Scientist: The target is a NIPSNAP family protein from Actinomadura: MTGVLDTVVLPEPTVEMWLRRWRGEYLPGARERGLRFERMWRCYTGPEQVTVYLLWSLQTAYDFYAMRAAAAADPSVTEFWAATDALAHDRERRVLEEVPCPAG

The starting binder is a nanobody: QVQLQESGGGLVQAGGSLRLSCAASGSIYGINTNGWYRQAPGKEREFVAGIDRSGSTVYADSVKGRFTISRDNDTVYLQMNSLKPEDTAVYYCAAEAAGGKSGPGDFDYWGQGTQVTVSS

Computed backbone of the complex, before any changes:
């Protein structure tokens, strides 16, 4: 299982609008490319600053590399993140390898 | 700003070998993943091989056993052995920089491409 974590640092007043746009403009295409949405969190990380964390999963590391070619060919992906960059203080994507946790 | 430059492409006979290189220049702190992709005329760009910071590698089924990706500092290599005419394409390298802005499913940086032509 390969995890993908998006971190988007936003001014607090923009968070609800950004989430609405993410849900309507980004999420459907991401699912089509093979990203499974798992969970979202948010927390305050500074004065009037909210960080949104979005966790996705993929079956394999191959799927991560393969879906990036598809995303690069889709101008709506570029447009969405460009619009995000106009609002966000920062954003980042991390590819994560699962480390099994012993039952406990 | 990071720039990627591919080199090592060219014309080779079927069964031959080529070694592609991808060098990063500019502010290159923390490249998380590197990838090689290729695009033949009239076809979509397809994944060839990837490598992460730990050295873990992934290959497309069409190149397994023939191609080897490796990384030395900020230079990424693609050793291509037992080349076939079907391997003819423009090869692109891509890099995802740590802490850089990137869209989901995108690399931060792409090279300009290097032509590989495999003749019968």
């Amino acid at each position: 299982m390969t995890g993908v974590l998006d971190t988007v640092v936003l001014p607090e007043p923009t968070v609800e609008m950004w989430l609405r746009r993410w849900r309507g403009e980004y999420l459907p295409g991401a699912r089509e490319r093979g990203l499974r949405f798992e969970r979202m969190w948010r927390c305050y990380t500074g004065p009037e600053q909210v960080t949104v964390y979005l966790l996705w999963s993929l079956q394999t590391a191959y799927d991560f590399y393969a879906m990036r070619a598809a995303a690069a060919a889709d101008p709506s992906v570029t447009e969405f993140w460009a619009a995000t960059d106009a609002l966000a203080h920062d954003r980042e994507r991390r590819v994560l390898e699962e480390v099994p946790c012993p039952a406990g | 700003q990071v720039q990627l430059q591919e080199s090592g492409g060219g014309l080779v006979q079927a069964g031959g070998s080529l070694r592609l290189s991808c060098a990063a220049s500019g502010s290159i702190y923390g490249i998380n993943t590197n990838g090689w992709y290729r695009q033949a005329p009239g076809k979509e760009r397809e994944f060839v091989a990837g490598i992460d910071r730990s050295g873990s590698t992934v290959y497309a089924d069409s190149v397994k056993g023939r191609f080897t990706i490796s990384r030395d500092n900020d230079t990424v290599y693609l050793q291509m052995n037992s080349l076939k005419p079907e391997d003819t394409a423009v090869y692109y390298c891509a890099a995802e920089a740590a802490g850089g802005k990137s869209g989901p499913g995108d690399f931060d940086y792409w090279g300009q491409g290097t032509q590989v032509t495999v003749s019968s």

Where do they meet?

Colleague: The site spans helices bearing target Y62, Y65, R68 and W81, and a charged strand around target D90 to V95. Numbering is sequential along each chain, not an antibody scheme. Binder T33, Y37, F47, I51 and V58 gather around target Y65, while CDR3 reaches target R68 and R91. All structures and outcomes here are computed rather than measured.

Scientist: The first round is G99→S in CDR3, where glycine grazes target E92 and R94. Should it be expected to bind worse than the start?

Colleague: No, it is predicted to bind better and becomes the working design. Serine adds little directly, but binder G105 gains a backbone hydrogen bond to target R91, and binder D106 settles against target Y26 and V77. Serine may bias the loop's shape.

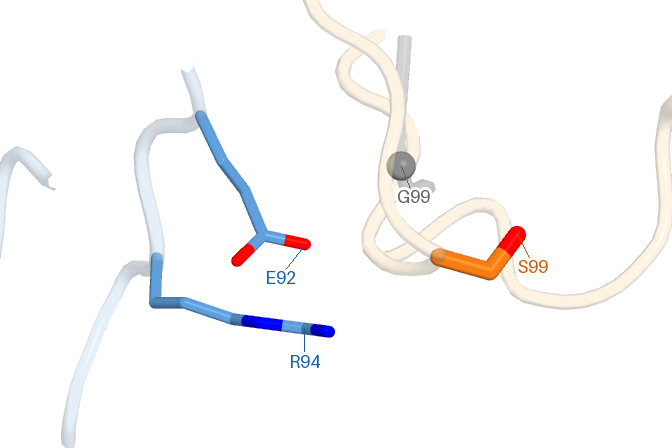
G99→S near target E92 and R94, with the old side chain gray, the new orange and target residues blue. Each close-up shows one of several predicted models, with close polar atoms joined by dashes; some don't hold up in repeat predictions, and the text doesn't count them.

Scientist: In CDR2, V58 rests on target Y62 and Y65. Is V58→E harmful or helpful?

Colleague: Harmful, by prediction, so valine stays. Glutamate contacts target A61 and Y65 but leaves Y62. This aromatic patch probably prefers a nonpolar neighbor.

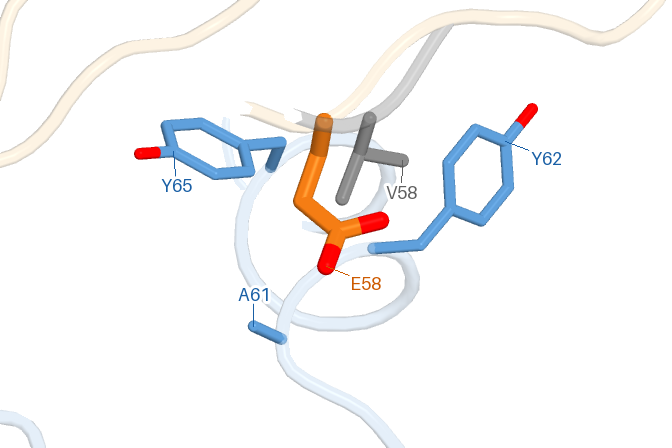
V58→E beside target A61, Y62 and Y65.

Scientist: How would you classify G50→A with D106→V? G50, in CDR2, skims target Y65. D106, in CDR3, hydrogen-bonds to target Y26 and W81 and forms a salt bridge with target R93.

Colleague: Strongly detrimental to predicted affinity. No reliable pose emerges. Valine cannot make aspartate's polar bonds, a plausible cause, though alanine may contribute.

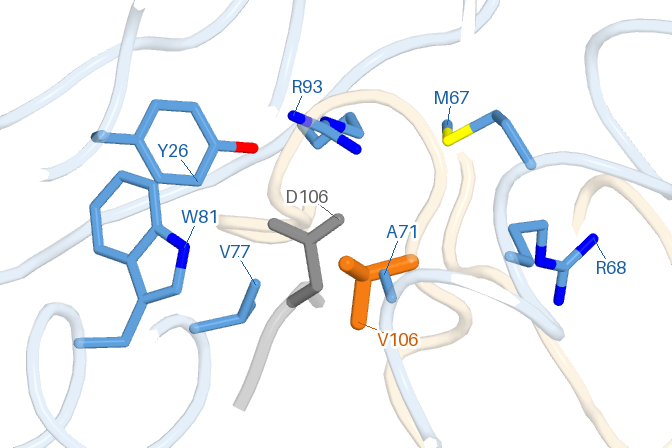
D106→V overlaid on the earlier pose, among target Y26, W81 and R93.

Scientist: In CDR3, G105 bonds through its backbone to target R91, and F107 lies against target D6, W81 and R91 to R93. Should G105→S with F107→L weaken predicted binding?

Colleague: Yes, it fares worse than the working design. Both new residues make only glancing contact, and binder D106 loses its bond to target W81. Leucine may not replace the ring's broad surface, or serine may distort the turn.

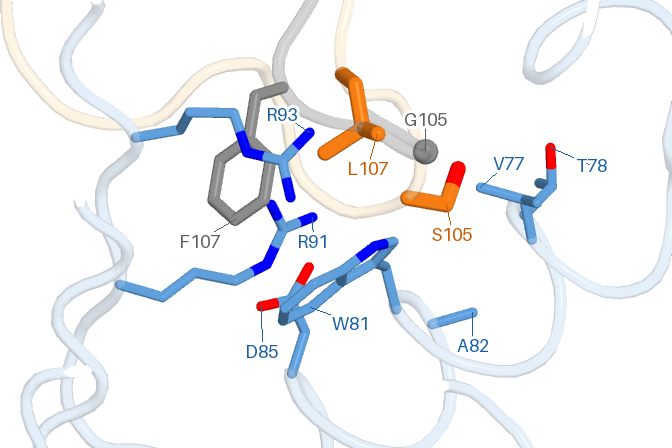
F107→L and G105→S near target V77, W81 and R91.

Scientist: N34, in CDR1, brushes target Y65. Does N34→R hurt or help?

Colleague: Neither; the prediction is roughly neutral, and asparagine stays. Arginine only brushes target Y65 and R68, probably too lightly to matter, although binder Y37 gains contact with target R68.

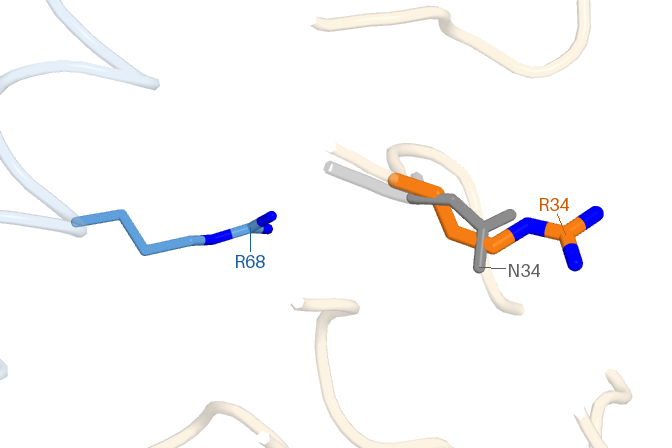
N34→R beside target R68.

Scientist: G103 and G105 in CDR3 both make backbone hydrogen bonds to target R91. Is G103→F with G105→R enhancing, neutral or detrimental?

Colleague: Severely detrimental in the prediction. Both bonds disappear, and binder D106 loses target Y26 and A71. Bulky side chains probably disrupt a turn that positions the aspartate.

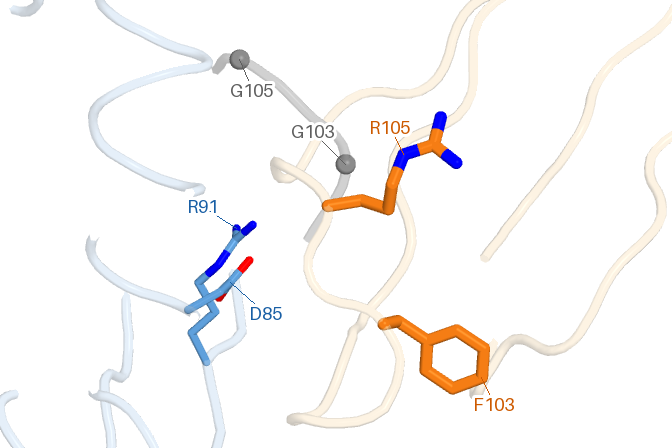
G103→F and G105→R near target D85 and R91, with the old binder overlaid on the new pose.

Scientist: Take G50, skimming target Y65, and G105, bonded to target R91. Should G50→V with G105→W be expected to bind worse?

Colleague: Yes, far worse by prediction. Without a dependable pose, contacts cannot explain it. Either glycine may occupy a spot too tight for its replacement.

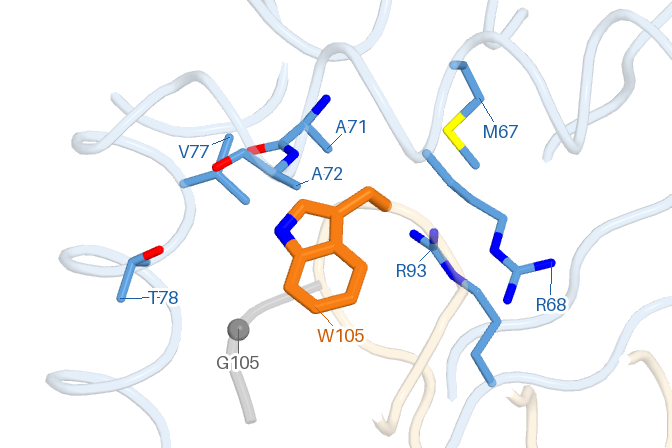
G105→W overlaid on the earlier pose, near target R68, A71 and V77.

Scientist: In CDR3, E96 lightly touches target F64, R68 and R93 to V95, while S102 hydrogen-bonds to the backbone of target R91. Is E96→V with S102→R harmful or helpful?

Colleague: Helpful, as modelled, and both join G99→S in the working design. Arginine forms salt bridges with target D85 and D90, despite the nearby positive charge of target R91. Valine grazes target F64, and binder D106 gains a salt bridge with target R68. Better charge pairing may explain it, but neither substitution is isolated.

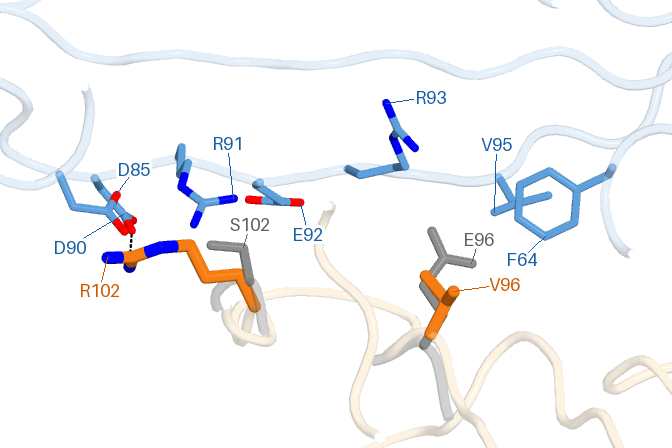
S102→R and E96→V with target F64, D85, D90 and R91.

Scientist: G100, in CDR3, just reaches target E92. How does G100→V classify?

Colleague: Detrimental to computed affinity, so it is set aside. Binder V100 and A98 pair with the backbone of target R93 and V95, but binder R102 and G105 lose their hold on target R91. The rearranged loop seems to give up more than it gains.

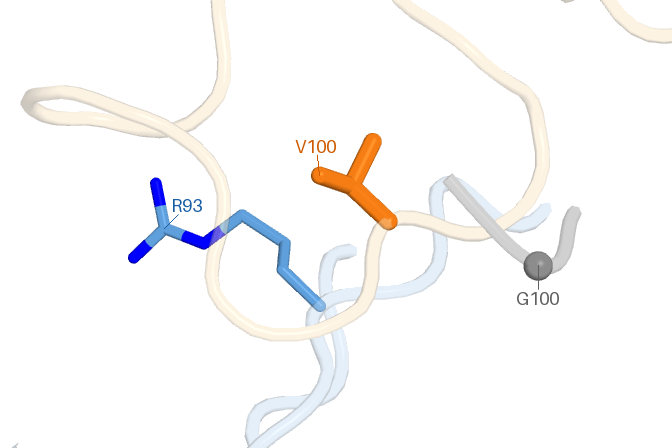
G100→V beside target R93, with the old binder overlaid on the new pose.

Scientist: T33 in CDR1 leans on target Y65, and K101 in CDR3 has no consistent partner. Should T33→H with K101→R lower predicted affinity?

Colleague: Yes, it comes out worse. Histidine adds contact with target F64, and binder R101 bridges to target D90 while binder R102 loses that bridge. Binder G105 also loses its bond to target R91, so the new contacts may come at the loop's expense.

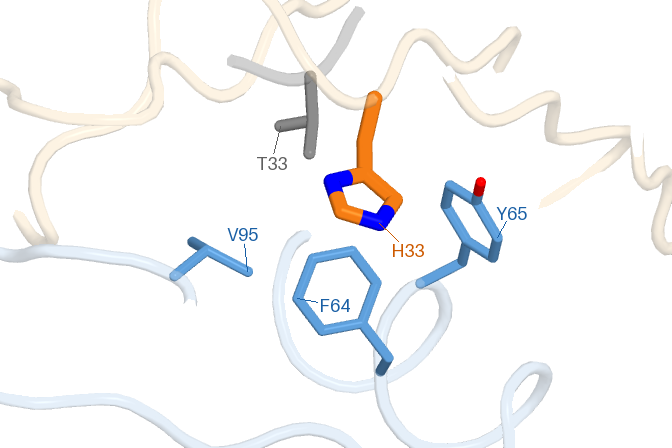
T33→H among target F64, Y65 and V95.

Scientist: Does G100→M with D106→P hurt or help? G100 grazes target E92, and D106 bonds to target Y26, R68, W81 and R93.

Colleague: It is predicted to hurt greatly. Methionine merely skims target R91, and proline target T78. Proline has no carboxylate and constrains the backbone, so losing aspartate's network is the likely, though unisolated, cause.

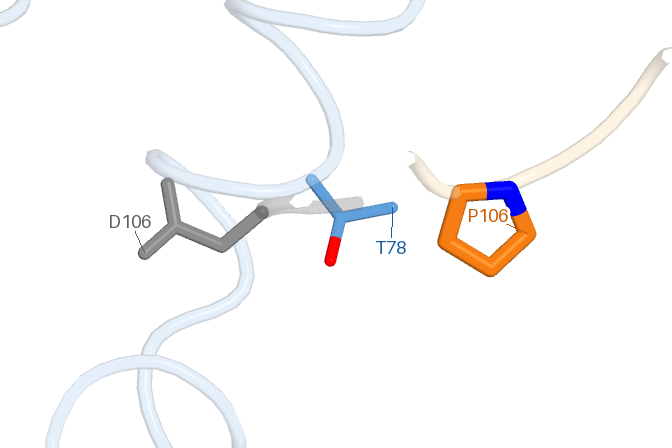
D106→P near target T78, with the old binder overlaid on the new pose.

Scientist: T33 contacts target Y65, and R102 bridges to target D85 and D90. How would you classify T33→L with R102→K?

Colleague: Strongly detrimental, as computed. There is no trustworthy pose to show why. Lysine keeps the charge but lacks arginine's forked tip, and leucine might crowd target Y65.

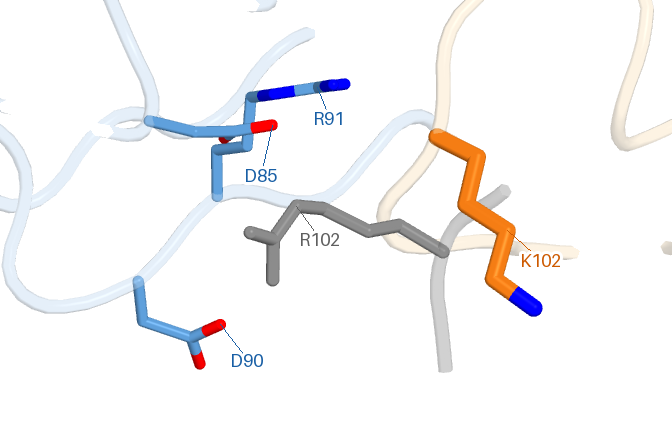
R102→K with target D85, D90 and R91.

Scientist: In CDR2, the I51 backbone bonds to target Y65, and Y59 brushes target Y62. Should I51→W with Y59→F be expected to bind worse?

Colleague: Yes, the prediction is far worse. The backbone bond survives, but binder T33 shifts from target Y65 to V95, and binder R102 loses both salt bridges. Phenylalanine finds no stable contact. Tryptophan's bulk may alter how the loops sit.

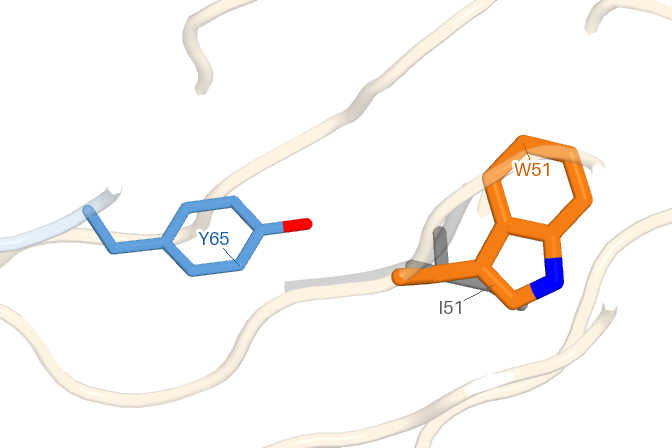
I51→W beside target Y65.

Scientist: Is T33→H alone harmful or helpful, replacing the threonine against target Y65?

Colleague: Neither; predicted binding is about the same, so threonine stays. Contact with target F64 and new backbone pairing along the strand apparently offset losses, including the bridge from binder R102 to target D90. This points to K101→R, alone or in combination, as the cost in the earlier pair.

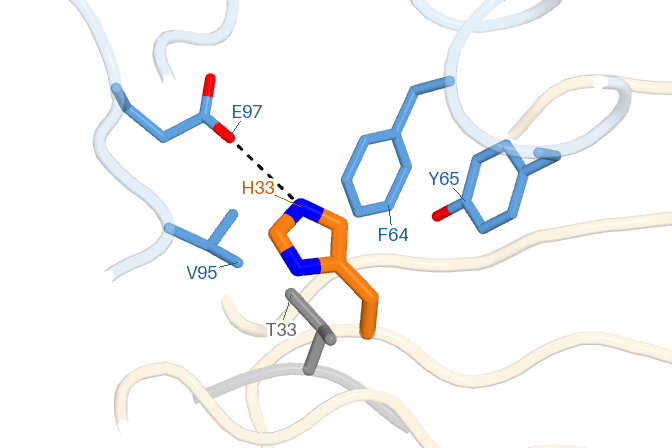
T33→H near target F64, Y65, V95 and E97.

Scientist: And G105→E, at the glycine bonded to target R91: enhancing, neutral or detrimental?

Colleague: Severely detrimental to modelled binding. Glutamate scarcely reaches target A71, the backbone bond goes, and binder R102 loses contacts with target D90 and R91. Every replacement tried here accompanies a decline, suggesting that the turn needs glycine's small size or flexibility.

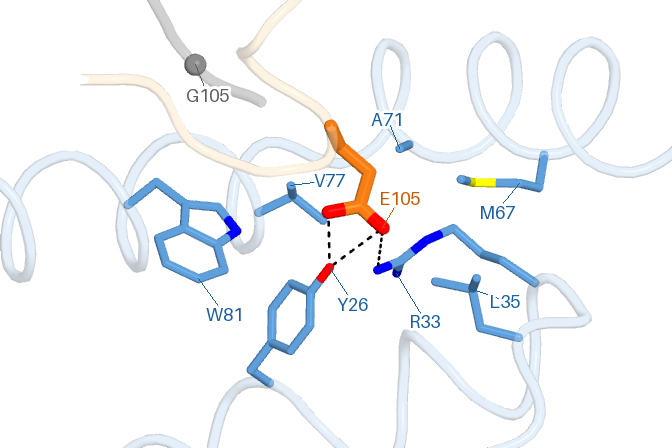
G105→E near target Y26, A71 and W81, with the old binder overlaid on the new pose.

Scientist: D52 in CDR2 sits near the like charge of target E97, and G100 grazes target E92. Should D52→P with G100→V weaken predicted binding?

Colleague: No, it is predicted to bind better, and both are kept. Proline removes the like-charge pairing, and valine now lies against target R91 and pairs with its backbone. Binder N32 bonds to the backbone of target R93, and binder T33 to target Y65, although binder R102 loses its salt bridges. Since G100→V alone fares worse, D52→P makes the difference, perhaps by letting CDR1 approach the strand. Whether proline needs the valine is untested.

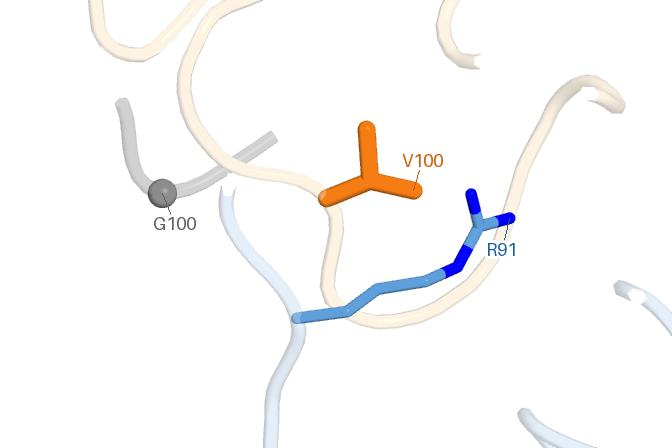
G100→V beside target R91, with the old binder overlaid on the new pose.

Scientist: Which design is best overall?

Colleague: The one carrying D52→P, E96→V, G99→S, G100→V and S102→R, with a confidently modelled interface and far better predicted binding than the start: QVQLQESGGGLVQAGGSLRLSCAASGSIYGINTNGWYRQAPGKEREFVAGIPRSGSTVYADSVKGRFTISRDNDTVYLQMNSLKPEDTAVYYCAAVAASVKRGPGDFDYWGQGTQVTVSS

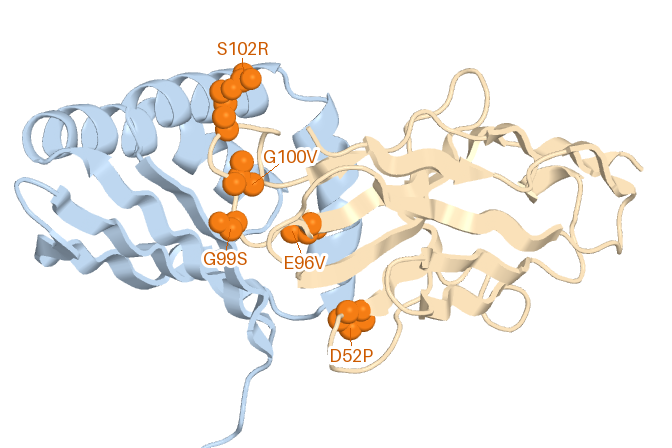
The final complex, with the target pale blue, the binder pale orange and substituted side chains as orange spheres.

Scientist: So what does this target want from a binder?

Colleague: The predictions favor aspartate at binder position 106, hydrogen-bonding to target Y26 and W81 and pairing with target R33, R68 and R93. Beside it they favor glycine at 105, probably also at 103, and an aromatic F107 against target W81. Along the target strand from R91 to V95, binder N32, A98 and V100 bond to exposed backbone. Target Y62 and Y65 suit aromatic and nonpolar partners, namely binder Y37, F47 and V58.

They also favor serine at binder 99, and two pairs best kept together: V96 with R102, and P52 with V100. They disfavor glutamate at 58 and replacing G105 and, on evidence from paired substitutions only, losing D106 or adding bulk at 50 and 51. An added contact is worth judging by what it displaces elsewhere in the interface.